Substitutions in a nanobody designed against acyl carrier protein

The target is a bacterial acyl carrier protein, a small acidic protein of the kind that carries growing acyl chains between enzymes. The site is a largely helical surface, where a patch of valine and leucine side chains lies among aspartates and glutamates.

Target sequence: MENQEVFDKVVEILKPFAKNEEALGSISLDTSLQKDLEVNSARLVDIVLEIEDNFDIEVSDDDADQVSTVGDAVKLIVAATA

Starting nanobody: QVQLVESGGGLVQAGGSLRLSCAASGYVSIIQAMGWFRQAPGKEREGVAAMVVNRPIRLYADSVKGRFTISRDKGKNTVYLQMDSLKPEDTATYYCAAKDYRSSREPWPHWGQGTQVTVSS

This is the structural model for those sequences.
Amino acid sequence: MENQEVFDKVVEILKPFAKNEEALGSISLDTSLQKDLEVNSARLVDIVLEIEDNFDIEVSDDDADQVSTVGDAVKLIVAATA
Amino acid sequence: QVQLVESGGGLVQAGGSLRLSCAASGYVSIIQAMGWFRQAPGKEREGVAAMVVNRPIRLYADSVKGRFTISRDKGKNTVYLQMDSLKPEDTATYYCAAKDYRSSREPWPHWGQGTQVTVSS
């Protein structure tokens, strides 16, 4: 899938979980999920499950551990859907 | 049709440790993730730790990272929360919860009754 298409879908997935509306409004590839968007780390399971469901992929523990920014998530998804 | 039973709560001094257990029964094949939530009096329930059942993905709240460890016994459908370096702020009722893949976007439809953890200073 194209990077922009993946980015747009990731943003939609993140919206219900992001507590920082200001950071969501200026979201970019460098935006941190926990630091900037203030996603509770216990809700990260919900995000992983939504990503797997929306993109029909399986996220490994190593992949999940390495994702901290929106850009990290986009890269993972693009690679898994290629 | 999923039942969750917590155990292992109690009273402990600050700096001490407790290990919580959550045994799942019933239609356990539908469980996608299991986790621990807590609620202190007058506060909202918050997520503490969670893991995906069939994969070794574990996620923690920043407030407990490095002190709490979630784990699973594959053979027993049991999830554990090892709580080390306990602080008075960790005092709460701890709830086991499960997410199944039949749920819509409801985050966590299955809950235990809770087990009390009290950390004295």

All structures and binding effects described here are computed predictions, and none has been measured. Residues are numbered sequentially along each chain, not by an antibody scheme.

At the start, binder Q32, A50, L59 and W108 cover the hydrophobic patch around target L44, V45 and L49. At its rim, binder R55 and K99 form salt bridges with target E52 and D46, respectively. Each mutant is made from the best design so far, called the working design, and is compared with it.

Q: Binder A33, in CDR1, only grazes target V45 and L49. What does A33W do?

A: It ranks far worse and is dropped. The mutant cannot be placed reliably on the target, so its contacts are unknown. Tryptophan is probably too large for the space beside the patch.

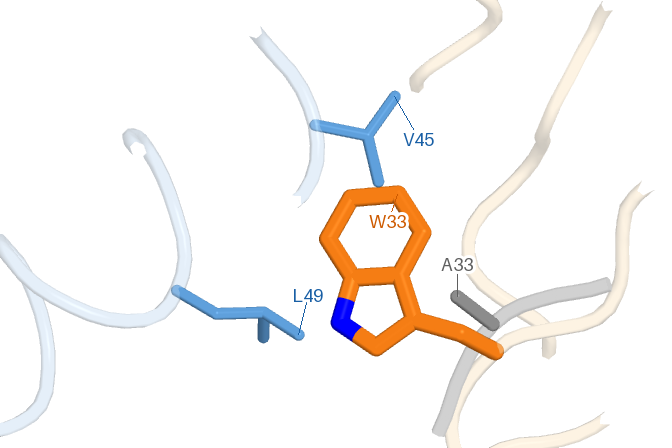
A33W near target V45 and L49, with the old side chain gray, the new one orange and target residues blue. Throughout, dashed lines are the polar contacts of just the one model drawn; a bond that most other predictions lack is treated as absent in the text.

Q: In CDR3, binder K99 pairs with target D46 and rests against L49, while binder P107 makes no lasting contact. How does K99Y+P107F fare?

A: It is predicted to weaken binding and is set aside. No dependable binding arrangement emerges. Losing the salt bridge is a plausible cost, but the phenylalanine could also be responsible.

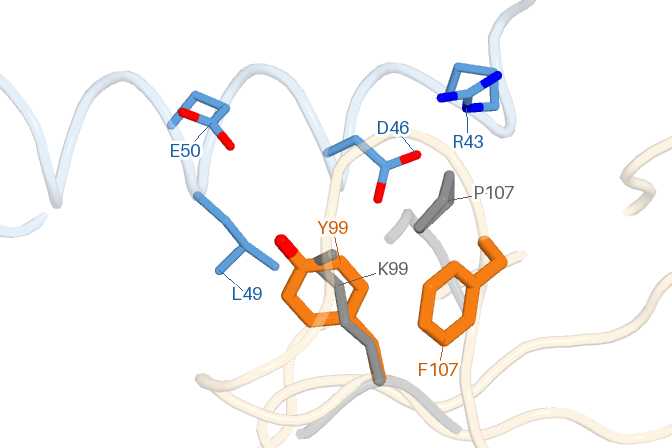
K99Y+P107F laid onto the earlier design's pose, with target R43, D46, L49 and E50.

Q: Binder V52, in CDR2, brushes target V45, and binder R105, in CDR3, brushes target E50. What comes of V52I+R105G?

A: The mutant ranks better and becomes the working design. Binder I52 now lies against target L49, and G105 lightly meets target R43. Elsewhere, binder A50 reaches target A42 and binder D62 reaches target Q34. Isoleucine may fill the patch more fully, and glycine may remove an awkward side chain near target R43, though neither effect is isolated.

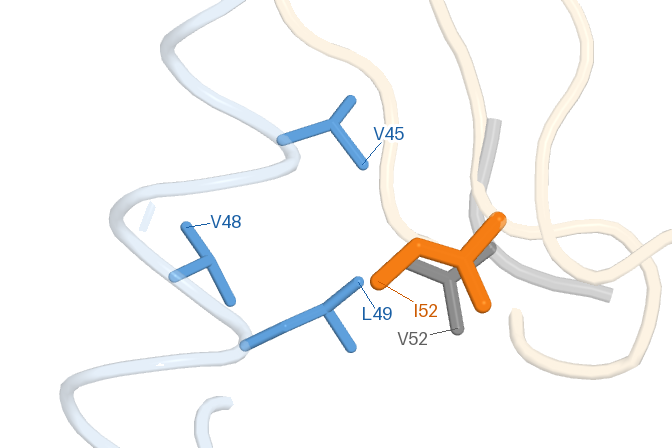
V52I with target V45, V48 and L49.

Q: Binder R55, in CDR2, pairs with target E52 and E58. In CDR3, K99 pairs with target D46, while W108 hydrogen-bonds to that aspartate and covers target V45. What about R55H+K99H+W108N?

A: It is predicted to be severely damaging and is discarded. The modelled complex is too uncertain to read. Histidine is shorter than arginine or lysine and mostly uncharged, so the salt bridges probably vanish along with the tryptophan's broad surface.

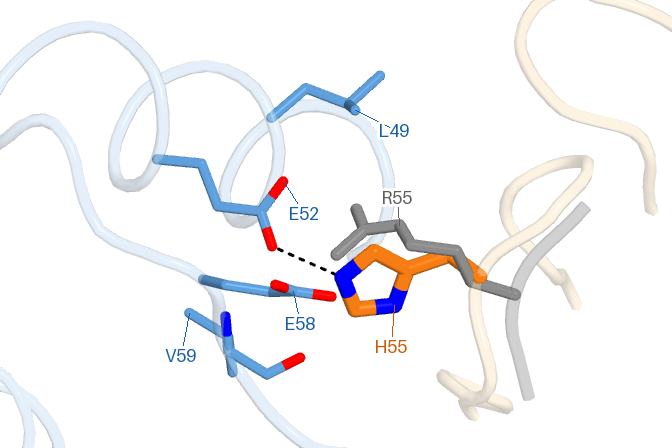
R55H with target L49, E52, E58 and V59.

Q: Binder G105 and E106, in CDR3, each skim target R43. Does G105D+E106D change the ranking?

A: It ranks about the same, so the working design stands. Neither aspartate holds a target contact. Binder L59 gains contact with target V48, while binder W108 loses its hydrogen bond to target D46, and such shifts may cancel. Placing an acid near an arginine does not guarantee a salt bridge.

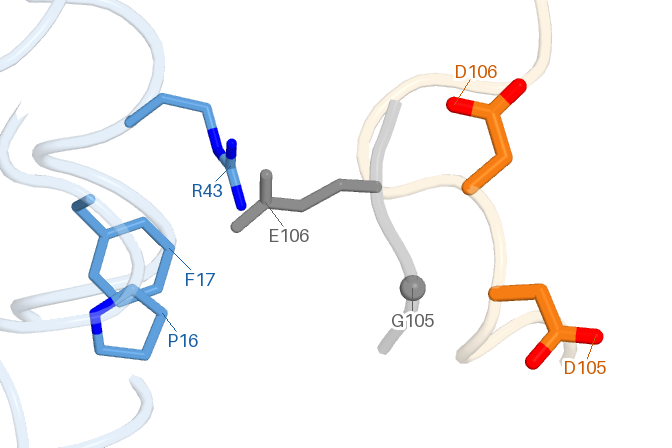
G105D+E106D with target P16, F17 and R43.

Q: Binder I57, in CDR2, leans on target S60 and D61. What follows from I57R?

A: Predicted binding weakens greatly, and I57 stays. No trustworthy placement is found. Although arginine complements the nearby acids in charge, it may be too long and polar for the space that isoleucine occupies.

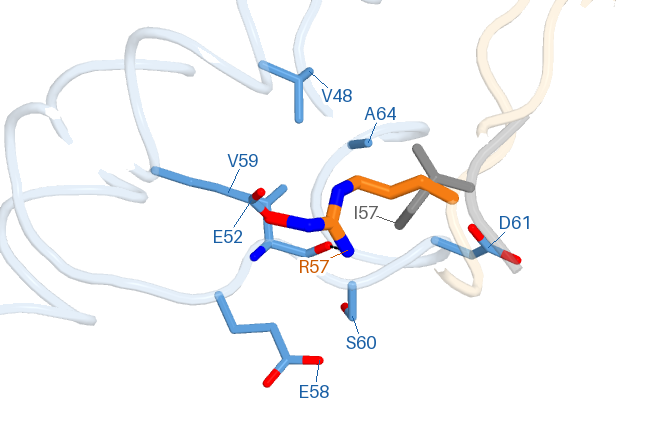
I57R with target V48, E52, S60, D61 and their neighbours.

Q: Binder S104, in CDR3, has no regular partner on the target. How does S104R do?

A: It is predicted to be neutral and is not adopted. The arginine only just reaches target E50, and binder R55 loses its salt bridge with target E58. In this version of the loop, the added charge seems to contribute little.

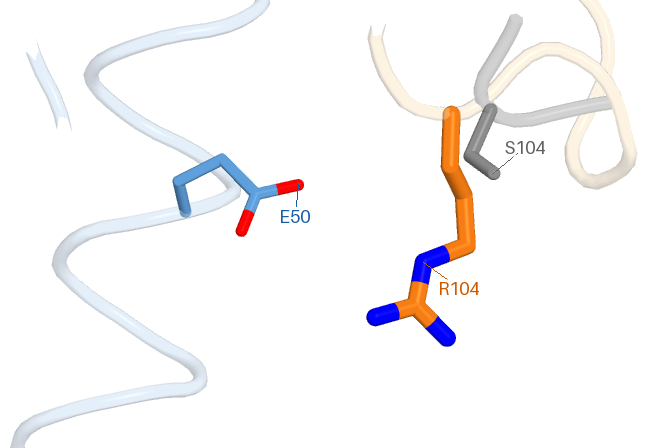
S104R with target E50.

Q: Binder P56, in CDR2, makes glancing contact with target D61. What is the effect of P56G?

A: It is predicted to strengthen binding and joins the working design. Glycine itself has no more contact than proline, but binder I52 and L59 now meet target V48, and binder A33 settles against target V45. Some contacts with target N40, S41 and A42 are lost. Removing the rigid ring probably lets CDR2 fit the hydrophobic patch more closely.

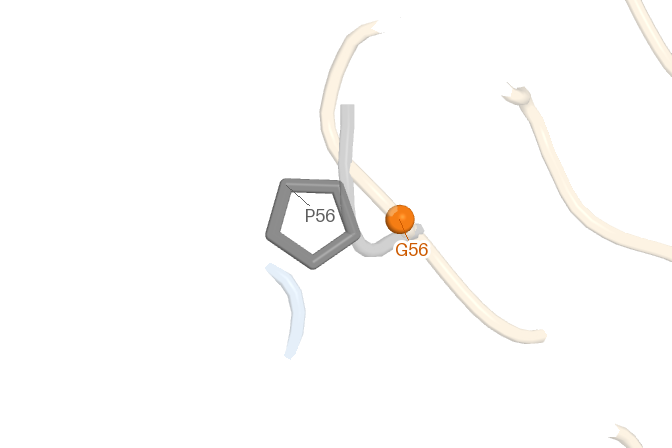
P56G, with no target residue close enough to be drawn.

Q: Binder A33 now rests on target V45, and binder I57 on target D61. Where does A33P+I57L rank?

A: Far worse, and it is rejected. Both new residues keep those partners, yet binder I52 loses target V48, and binder K65 loses its salt bridge and hydrogen bond with target D65. Proline may strain the backbone, or leucine's different branching may displace CDR2.

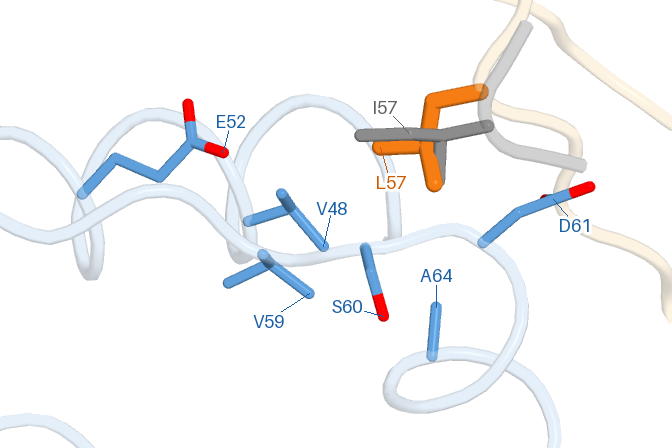
I57L with target V48, S60, D61, A64 and their neighbours.

Q: Binder I52 spans target V45, V48 and L49, while binder I57 sits against target D61. What happens with I52A+I57L?

A: The pair is predicted to be strongly deleterious, and both isoleucines remain. A52 has no stable contact, although L57 meets target V48 and forms a backbone hydrogen bond with target D61. Uncovering the patch is a likely cost. However, both mutants containing I57L rank far worse, so the leucine may share the blame.

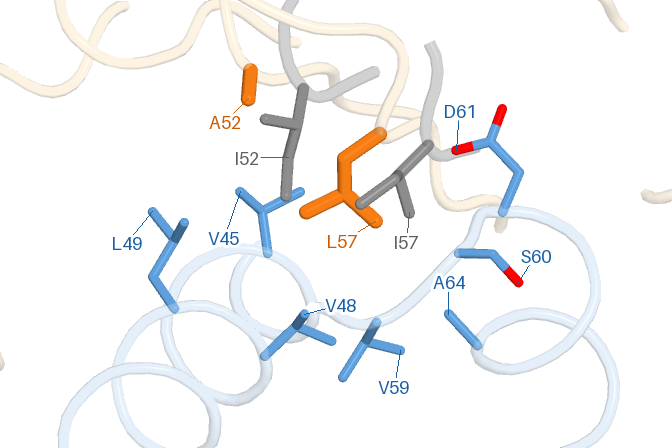
I52A+I57L with target V45, V48, L49, D61 and their neighbours.

Q: Binder S104 still lacks a consistent target contact. What does S104K bring?

A: It is predicted to be tolerated, with no real gain, and is not kept. The lysine does form a salt bridge with target E50. An exposed ion pair may only just repay the cost of shedding water and restraining a flexible side chain.

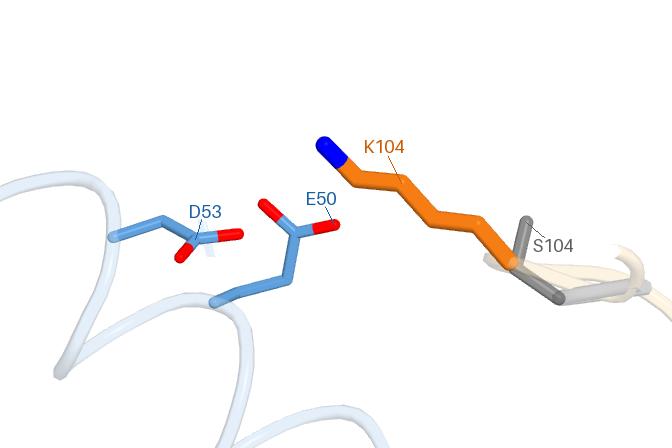
S104K with target E50 and D53.

Q: Binder L59, in CDR2, nestles among target L44, V45 and V48. How does L59W compare?

A: It ranks far worse, so leucine stays. Tryptophan keeps target L44 but trades V45 and V48 for the polar Q34 and S41. Binder A33 and I52 also lose contacts with the patch, suggesting that the large ring does not fit and shifts its neighbours.

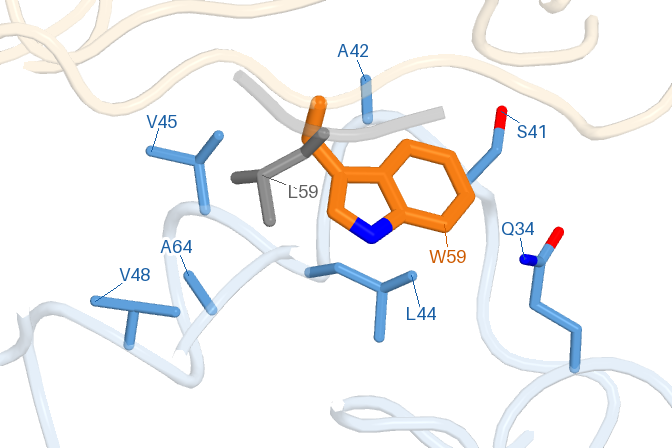
L59W with target Q34, S41, L44, V45, V48 and their neighbours.

Q: In CDR2, binder G56 grazes target D61, R58 holds that aspartate by a salt bridge and a backbone hydrogen bond, and L59 covers target L44, V45 and V48. What results from G56D+R58K+L59V?

A: The mutant is predicted to be damaging and is left behind. D56 brings a negative charge close to target D61, K58 makes no lasting contact, and binder V59 falls short of target V48. Any of these could contribute.

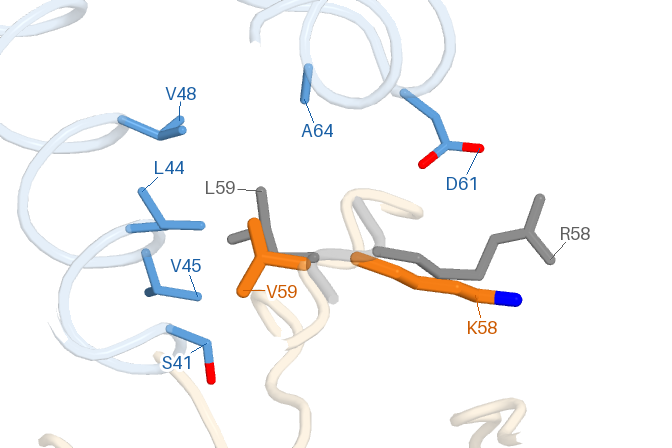
R58K and L59V with target L44, V45, V48, D61 and their neighbours.

Q: Binder A33 touches target V45, while binder D100 and S104, in CDR3, have no settled partners. What about A33N+D100G+S104R?

A: It is predicted to be advantageous and becomes the working design. N33 keeps target V45. R104 lies along target D46 and L49 and forms salt bridges with E50 and D53. The backbone of binder G105 hydrogen-bonds to target D46, while binder W108 leaves target V45. Since S104R alone is neutral in an earlier design, its surroundings probably matter. Removing the acid at 100 may free the loop or ease repulsion, but N33 and the inherited G56 could also play a part.

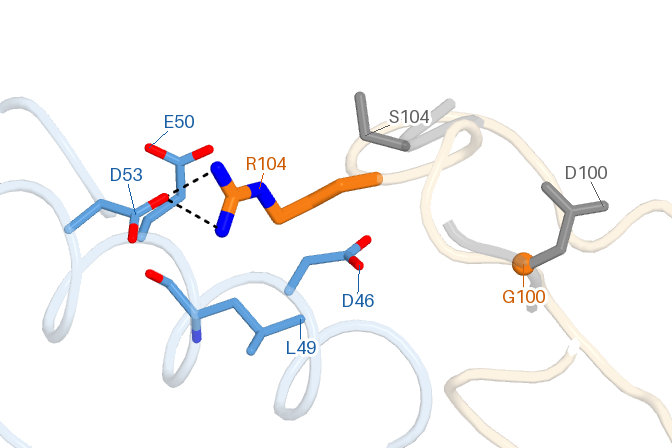
D100G and S104R with target D46, L49, E50 and D53.

Q: Binder Q32, in CDR1, now only skims target L49, and binder E106 has no persistent contact. How does Q32E+E106G turn out?

A: It ranks better and is carried forward. E32 still skims target L49, and G106 lightly touches target R43 and D46. The contacts do not explain the gain, though a more flexible, less acidic CDR3 is one possibility.

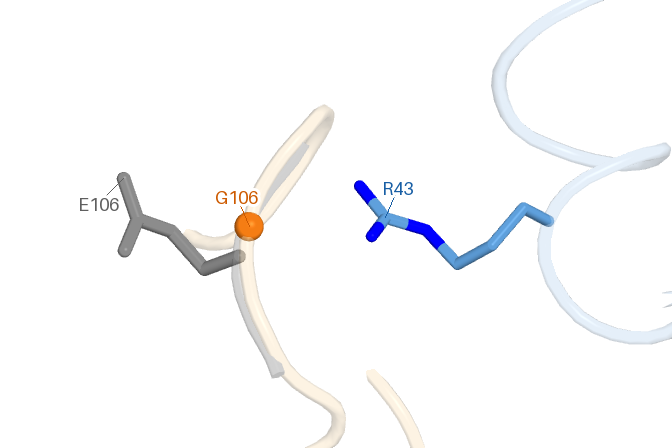
E106G with target R43.

Q: Binder R104 rests on target L49 and pairs with D53, while the backbone of binder G105 hydrogen-bonds to target R43 and D46. What does R104S+G105R do?

A: It is predicted to weaken binding sharply, and the working design is unchanged. S104 only brushes target R43 and D46. R105 meets target F17, pairs with E50 and keeps the backbone bond to R43, but loses the one to D46. These new contacts apparently cannot replace the old ones, and the loop may also depend on glycine's flexibility.

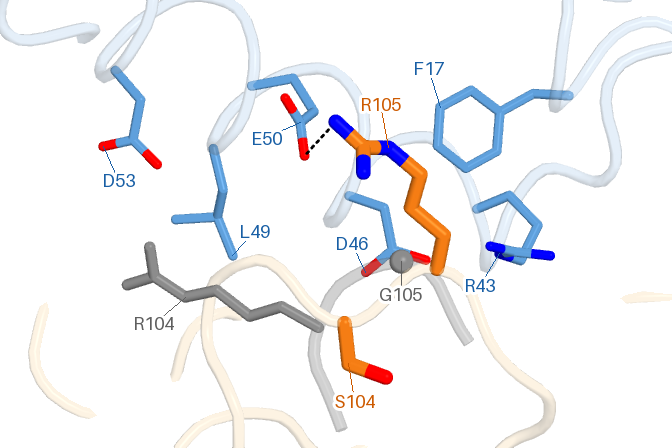
R104S+G105R with target F17, R43, D46, L49, E50 and D53.

The best design overall carries Q32E+A33N+V52I+P56G+D100G+S104R+R105G+E106G. It ranks far better than the starting nanobody, and its interface is predicted with confidence.

Its sequence: QVQLVESGGGLVQAGGSLRLSCAASGYVSIIENMGWFRQAPGKEREGVAAMIVNRGIRLYADSVKGRFTISRDKGKNTVYLQMDSLKPEDTATYYCAAKGYRSRGGPWPHWGQGTQVTVSS

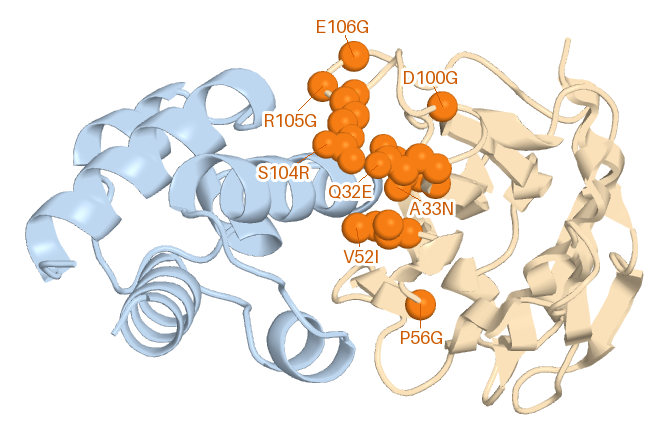
The whole final complex, with the target pale blue, the binder pale orange and side chains that differ from the start shown as orange spheres.

The predictions favor a binder that covers target L44, V45, V48 and L49 with medium-sized aliphatic side chains, namely isoleucine at 52 and leucine at 59, helped by a compact residue at 33. Around that patch they favor long, positive side chains: binder R55 for target E52, R58 for target D61, K65 for target D65, K99 for target D46 and R104 for target D53. They also favor keeping binder I57 and placing glycine at 56. The glycines at binder 100, 105 and 106 accompany predicted gains, but only in combination with other substitutions.

They disfavor tryptophan at binder 33 or 59 and arginine at 57, along with combinations that shrink the side chains over the patch, strip the rim's salt bridges or put an acid beside target D61. Extra positive charge alone brings no predicted gain on this acidic target, and it appears to help only where the loop can seat it against the surface.